Side-chain replacements in a minibinder against a Pseudomonas ADP ribosyltransferase domain

The target, from a Pseudomonas ADP ribosyltransferase domain-containing protein: MDPHRFTAIEIEGQTCFISRRANMFGHSRLYRPNPMDATQLVHEQEFALRTTSGAWKTVGKQIPRLSQPAIRNAQAHLTSLTTAWPASLEEASSAERLKFEADYLALSKASNAESFSEIAAYTEGGSAAINPVLRNGMRNATTSRFLRQFYKLKPWHGTAFRSTYVSSEGVACLEREIGAVFTDNGVQSASVSRANASRWSQDGFVSSNANSENHPVFFIFAPNVPKKNMFTGFLGDHVAIPPETRVQLGATTRVNGQLFAWFDAPERLVDQTYDLYTGAQEFWV

The starting binder, 63 residues long: MDIDDLTDKQIDEIVDAFFRLRESDDGIDAFEAAAKEYGLSEEDFFDLSEDVMKEWIENELYA

The predicted pose of the binder on its target:
Amino acid sequence: MDPHRFTAIEIEGQTCFISRRANMFGHSRLYRPNPMDATQLVHEQEFALRTTSGAWKTVGKQIPRLSQPAIRNAQAHLTSLTTAWPASLEEASSAERLKFEADYLALSKASNAESFSEIAAYTEGGSAAINPVLRNGMRNATTSRFLRQFYKLKPWHGTAFRSTYVSSEGVACLEREIGAVFTDNGVQSASVSRANASRWSQDGFVSSNANSENHPVFFIFAPNVPKKNMFTGFLGDHVAIPPETRVQLGATTRVNGQLFAWFDAPERLVDQTYDLYTGAQEFWV
Amino acid sequence: MDIDDLTDKQIDEIVDAFFRLRESDDGIDAFEAAAKEYGLSEEDFFDLSEDVMKEWIENELYA
Repeated sequence: MDPHRFTAIEIEGQTCFISRRANMFGHSRLYRPNPMDATQLVHEQEFALRTTSGAWKTVGKQIPRLSQPAIRNAQAHLTSLTTAWPASLEEASSAERLKFEADYLALSKASNAESFSEIAAYTEGGSAAINPVLRNGMRNATTSRFLRQFYKLKPWHGTAFRSTYVSSEGVACLEREIGAVFTDNGVQSASVSRANASRWSQDGFVSSNANSENHPVFFIFAPNVPKKNMFTGFLGDHVAIPPETRVQLGATTRVNGQLFAWFDAPERLVDQTYDLYTGAQEFWV
Repeated sequence: MDIDDLTDKQIDEIVDAFFRLRESDDGIDAFEAAAKEYGLSEEDFFDLSEDVMKEWIENELYA
């Protein structure tokens, strides 16, 4: 146990631990010793508050939701996008597309393979050595080398599209939990081109990961969701969302049976999220 | 350098540099300048900044 990070307190006669600082609401993350290994602390979605009497008590949090005006705005936006879906080619303006292409060309012209070798490896199948580790909440030498190069990529501020697969429970969560915050601990590849994202799923790259318990979905990530221009990828349209990015579900709809989900950056930090693919509640920041 | 050696002002500076690295057009240059100011390699500064960011987010949400 690291005493520099934790303070021991008592709640109902039991020793518990809180992080060193309270948040701006006076709540502290509550940790309990792991019953299988008392040298480990476990956080199970509990917080502690010091009462006016000086005693500590537990408090819980609900998963935060968007305001009703924000939900209505997101629903209207998704309806507009999907109403024009067959006719709409790009969400990015011509100026945004030109900037993306200029940044891509400049970086690929100025770079040598050693400067961004981990990015090239990632796009050529190396994601299999990266994302499982990140999605398990871990770091190793390979992921650290990748992330250090990844964060040197130029940001991109347009809408991006991602075809992927979500479990039956994940689909139910997406349709039920409008306004909730979702996360993927890994790096999410996406495309600045809706058409290319759709082709990825139909050309089998995404569907080779499908099974009878996974459902195709189409994610739309609004401009405020952080993205990096990967400047690689054989379609020239690759962007990626950094690991552990929180996204707030604004709307869902179905077009010809396919589920579409629109996400924006969250209005505020939240600690409780749903897993983007399974709908499992995750504790994280 | 260890997260426990940092002042609150240094934590705020590192958090700002990391948010800008993640999201802003000038973030790469700002982050490299910050690493130099702290006397760290970019690799060591990045590793420090990831630890600082995780602690800062936890403190903003929970502590």

The site included a helical stretch where the target's Leu147 and Tyr151 lay among the positive charges of Arg148 and Lys152, and a loop patch around its Leu269, Val270 and Val285. The binder's first and third helices made most of the contacts. All structures and binding effects here, however believable, were computed and never measured.

1. Leucine in place of Asp25, in a binder loop, was predicted to bind far worse than the starting design. The aspartate had only grazed the target's Lys99, Pro155 and His157, and the variant could not be placed reliably. A negative charge near that lysine may have mattered more than the light contact suggested.

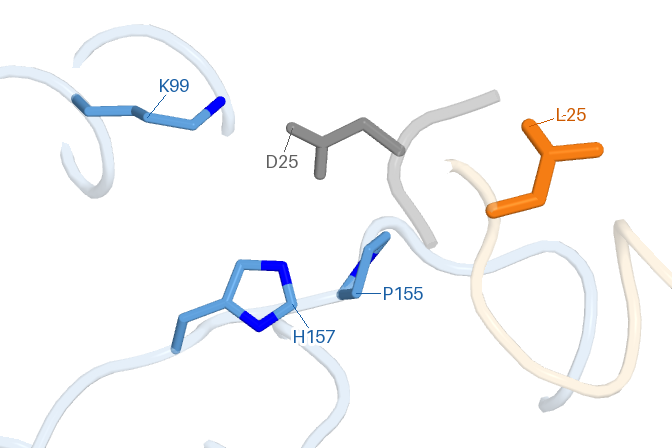
Leucine in place of Asp25 near the target's Lys99, Pro155 and His157, with the old side chain gray, the new one orange and target residues blue. Each close-up shows one of several predicted models, with close polar atoms joined by dashes; a bond that most other predictions lack is treated as absent in the text.

2. Tyrosine in place of Glu42 and glutamine in place of Phe46, both in the binder's third helix, decreased predicted affinity. Glu42 had formed a salt bridge with the target's Lys152, while Phe46 had rested against its Leu147, Arg148 and Tyr151. No dependable pose emerged, and losing either the charge or the nonpolar ring could have been responsible.

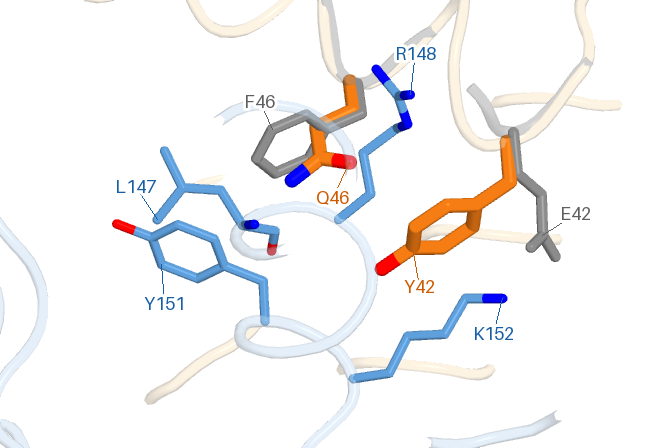
Tyrosine at binder position 42 and glutamine at 46, with the target's Leu147, Arg148, Tyr151 and Lys152.

3. Glutamate in place of Asp47 and aspartate in place of Glu58, in the same helix, were together expected to hurt. Asp47 had paired with the target's Arg148, and Glu58 had leaned on its Arg29 and Val285. The new pose was uncertain, but with both charges preserved, side-chain length seemed to matter somewhere in this pair.

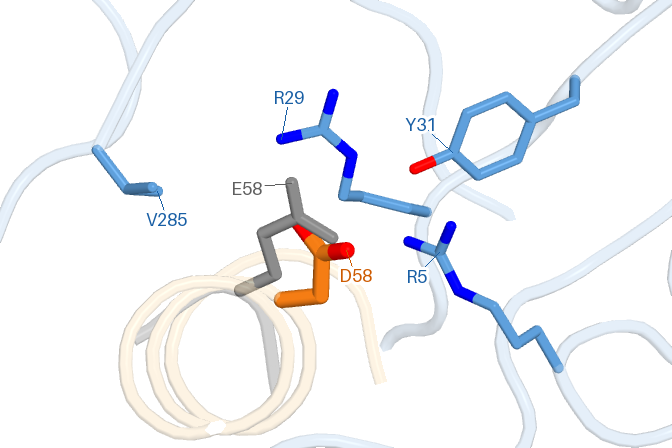
Aspartate in place of Glu58, near the target's Arg29 and Val285.

4. Glycine in place of Ala63, at the binder's tail, increased predicted affinity and gave a new running best. The alanine had brushed the target's Met24, whereas the glycine brushed its Arg29 and Tyr31. Elsewhere, binder Arg22 gained a hydrogen bond to target Tyr151, and binder Asp8 lost its salt bridge with target Arg21. A more flexible end perhaps let the binder settle differently.

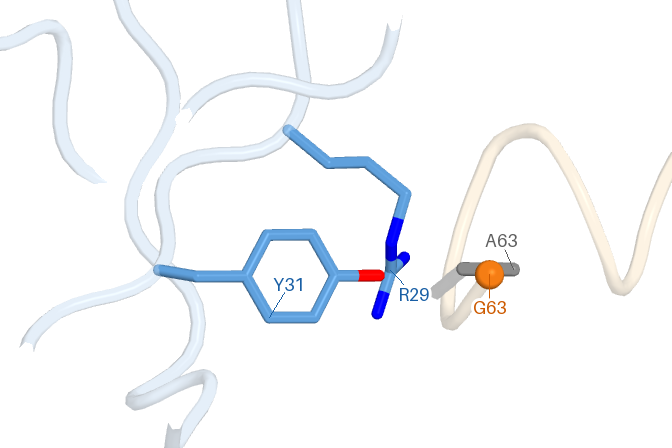
Glycine in place of Ala63, beside the target's Arg29 and Tyr31.

5. With isoleucine in place of Leu21, arginine in place of Glu60 and alanine back in place of Gly63, the binder was predicted to bind far more weakly. Leu21, in the first helix, had packed against the target's Tyr151 and made a backbone hydrogen bond to its Lys228. Glu60, in the third, had lain near the target's Arg21 and Arg29, which might repel another arginine. The pose was unresolved and the cause could not be isolated.

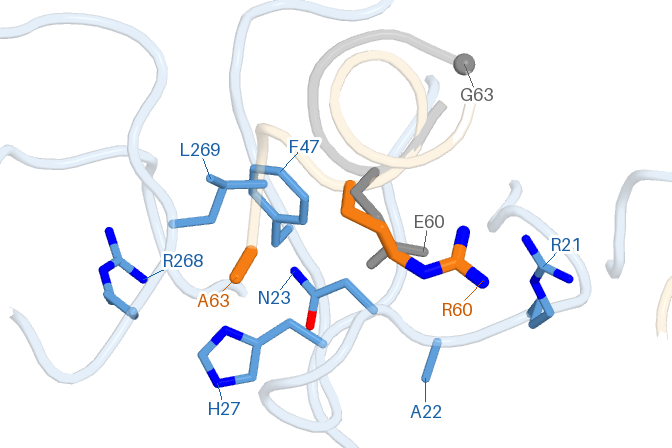
Arginine at binder position 60 and alanine at 63, with target residues including Arg21, Asn23 and Leu269.

6. Three third-helix replacements, glutamate in place of Phe46, aspartate in place of Glu50 and glutamine in place of Glu60, were expected to hurt greatly. No reliable pose was found. The first put a charge where a ring had covered the target's Leu147 and Tyr151, and the second shortened the acid that had reached its Arg139. The third neutralized a residue that made only light contact.

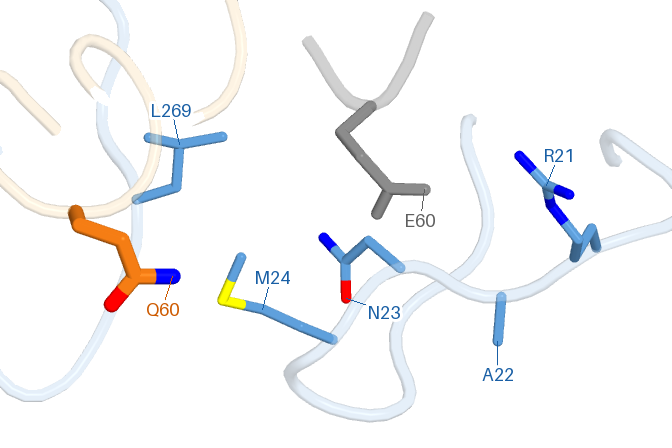
Glutamine in place of Glu60, near the target's Arg21, Asn23, Met24 and Leu269.

7. Isoleucine in place of Glu58, on its own, sharply decreased predicted affinity. In the running best, the glutamate had only skimmed the target's Arg29, Trp284 and Val285, and the variant had no trustworthy pose. Such slight contacts did not explain so large a loss.

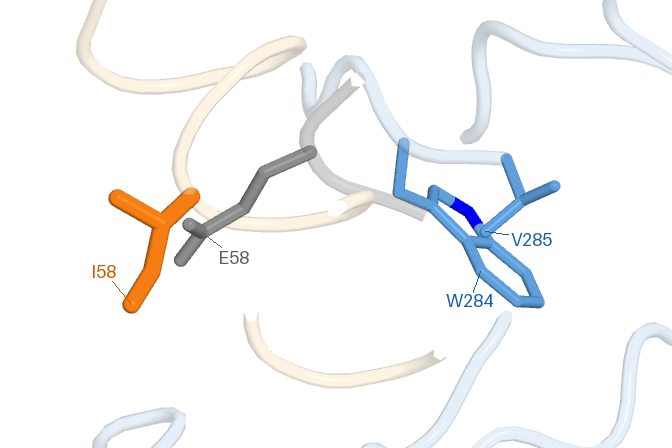
Isoleucine in place of Glu58, beside the target's Trp284 and Val285.

8. A binder with valine in place of Phe46, tyrosine in place of Trp56 and arginine in place of Glu60 was predicted to bind much worse. Its position on the target was uncertain. Valine was probably too small to span the target's Leu147, Arg148 and Tyr151, while Trp56 had merely grazed its Arg21. The arginine at binder position 60 was again a suspect.

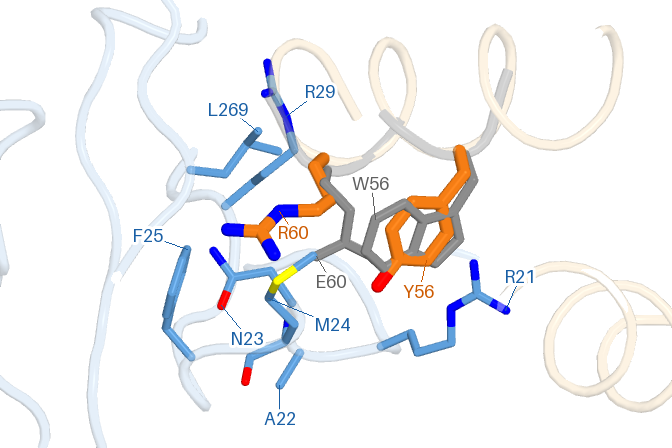
Arginine at binder position 60 and tyrosine at 56, with target residues including Arg21, Arg29 and Leu269.

9. Valine in place of Ile28, isoleucine in place of Glu58 and leucine in place of Tyr62 were together expected to help, and all three entered the running best. Val28, in the second helix, still packed against the target's Lys152, and Ile58 made only glancing contact. Tyr62 had touched the target's Asp271 and Trp284, hydrogen bonding to the latter's backbone; the leucine lay against Val285 instead. Binder Glu60 and Leu61 gained packing on target Leu269 and Val285, respectively, although binder Arg22 and Ile57 lost contacts. Since Ile58 had fared badly alone, its effect apparently depended on its companions.

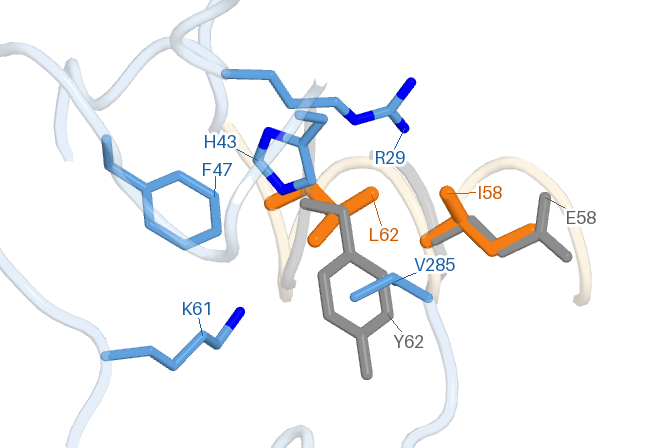
Leucine at binder position 62 and isoleucine at 58, with target residues including Arg29, Phe47 and Val285.

10. Predicted affinity decreased steeply with leucine in place of Ile11, tyrosine in place of Phe18 and lysine in place of Leu61. In the first helix, Ile11 had hardly touched the target, while Phe18 had sat against its Tyr151. Leu61 had nestled among the target's Leu269, Val270, Asp271 and Val285. That largely nonpolar patch would suit a charge poorly, though no firm pose was available to test this.

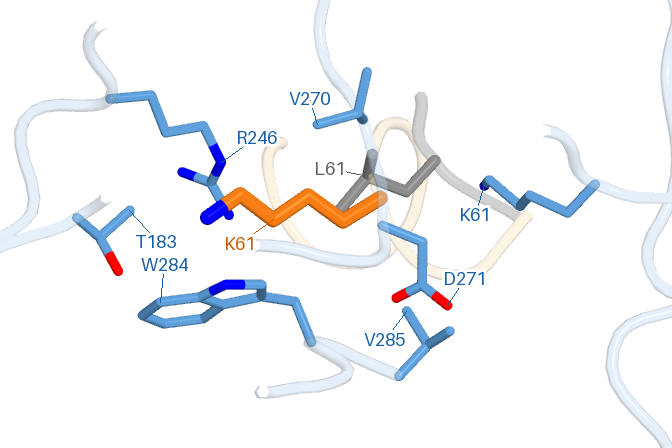
Lysine in place of Leu61, among target residues including Val270, Asp271 and Val285.

11. Phenylalanine in place of Trp56, in the third helix, was predicted to bind far more weakly. Neither ring kept a steady contact with the target, yet the pose shifted, and binder Leu61 and Leu62 both left target Val285. The larger ring may have helped position the end of the helix.

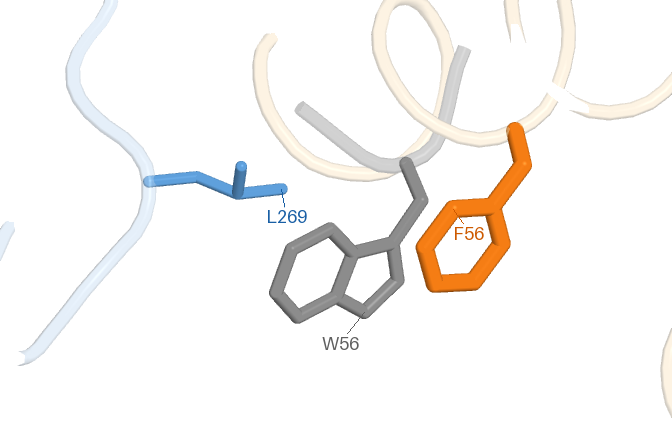
Phenylalanine in place of Trp56, with the target's Leu269.

12. With glutamate in place of Asp44 and glutamine in place of Glu60, the design was predicted to bind more tightly and became the running best. Position 44, in the third helix, had no lasting target contact before or after. Gln60 kept the glutamate's hydrogen bond to the backbone of target Met24 and its packing against Leu269, so these needed no charge. Elsewhere, binder Glu23 gained a backbone hydrogen bond to target His157, while binder Asp25 moved near the like-charged target Asp103. Neither replacement could be credited alone.

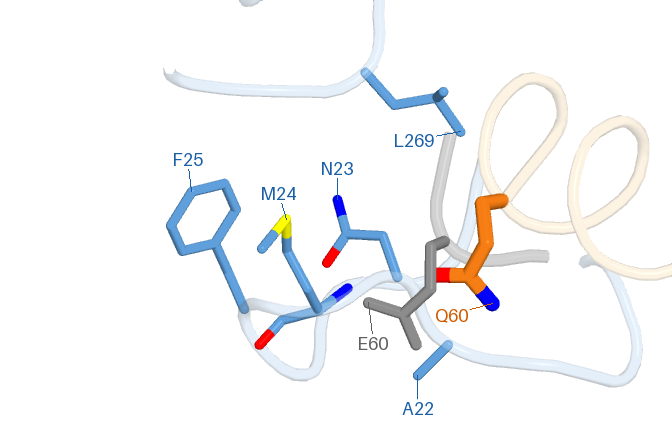
Glutamine in place of Glu60, near the target's Asn23, Met24 and Leu269.

13. Threonine in place of Asp8 and phenylalanine in place of Leu61 were expected to hurt badly. Asp8, in the first helix, had regained its salt bridge with the target's Arg21, whereas threonine held no steady contact. Phe61 touched the same residues as the leucine. Binder Glu43 gained a salt bridge with target Arg148, but binder Arg22 and Glu23 lost contacts with target Pro226, Lys228 and His157. The missing charge or the bulkier ring may have unsettled the first helix.

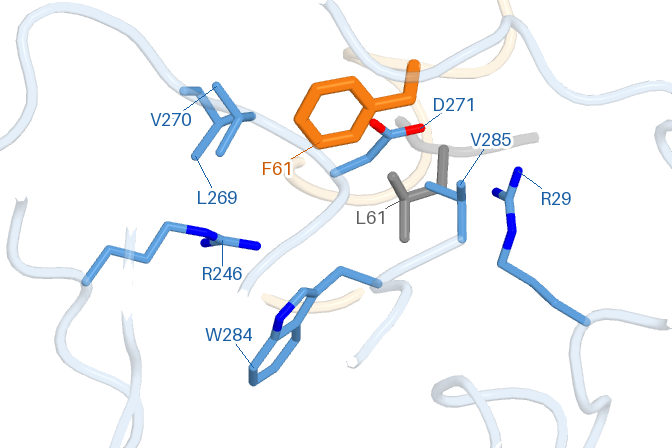
Phenylalanine in place of Leu61, among target residues including Leu269, Val270, Asp271 and Val285.

14. Glutamate in place of Asp47, phenylalanine in place of Leu61 and arginine in place of Leu62 greatly decreased predicted affinity. The longer acid only brushed the target's Arg148, losing the salt bridge, and Phe61 traded target Val285 for Trp284. Arg62 kept neither the leucine's packing on Val285 nor its backbone hydrogen bond to target Arg29. Binder Arg22 and Glu23 lost the same contacts as in the previous step.

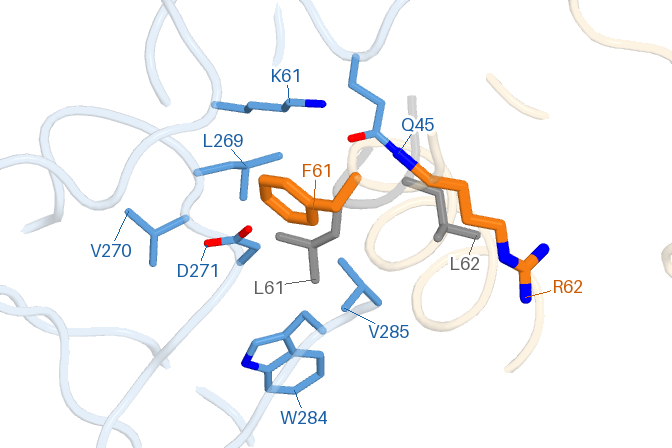
Phenylalanine at binder position 61 and arginine at 62, with target residues including Leu269, Trp284 and Val285.

15. Isoleucine in place of Gln60 and arginine in place of Leu61 gave a binder predicted to bind far worse. The pose shifted. Ile60, unable to make the side-chain hydrogen bond to target Met24, lay against Asn23, Met24 and Trp284, with a backbone bond to Arg29. Arg61 left the nonpolar patch for Trp284. New hydrogen bonds from binder Arg22 and Asp25 apparently could not offset this, along with the loss of Asp8's salt bridge and Arg22's hold on target Pro226 and Lys228.

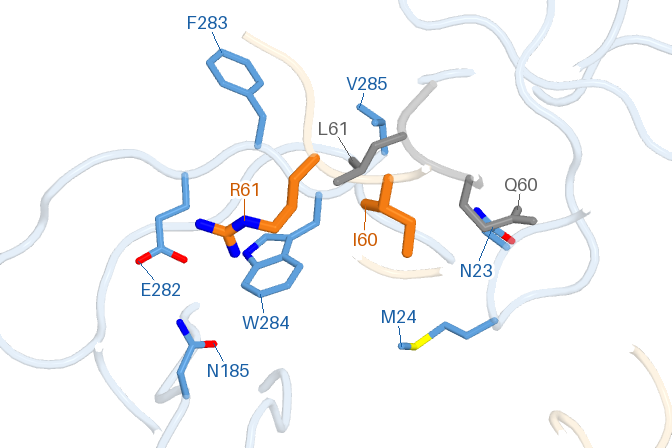
Arginine at binder position 61 and isoleucine at 60, with target residues including Asn23, Met24 and Trp284.

The overall best came from step 12 and carried Val28, Glu44, Ile58, Gln60, Leu62 and Gly63. It had a confidently modelled interface and was predicted to bind far better than the start.

Its sequence: MDIDDLTDKQIDEIVDAFFRLRESDDGVDAFEAAAKEYGLSEEEFFDLSEDVMKEWIINQLLG

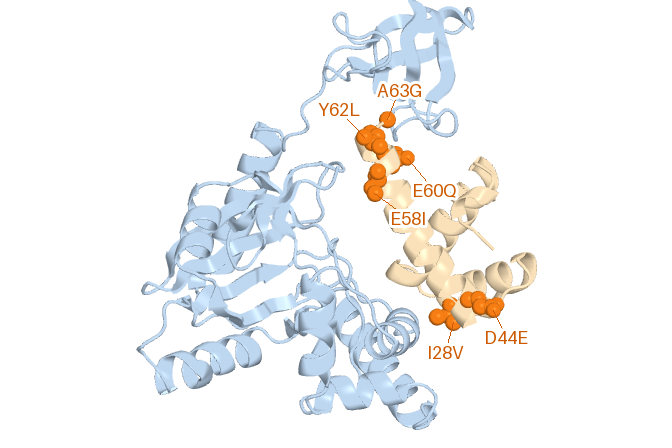
The final complex, with the target pale blue, the binder pale orange and side chains that differ from the start as orange spheres.

The predictions favored two nonpolar anchors on the binder: Phe18, Leu21 and Phe46 around the target's Tyr151, and Leu61 and Leu62 on the patch running from Leu269 to Val285. They also favored acids at binder positions 8, 25, 42, 47 and 50, facing the target's Arg21, Lys99, Lys152, Arg148 and Arg139, respectively. Near the tail, they supported tryptophan at 56, a hydrogen-bonding side chain at 60 and glycine at 63.

The clearest things to avoid, each tested alone, were leucine at 25, phenylalanine at 56, and isoleucine at 58 without its companion replacements. On the weaker evidence of combined changes, the predictions also argued against a small or polar residue at 46, a longer acid at 47, an aromatic ring at 61, and positive charges at 60 through 62.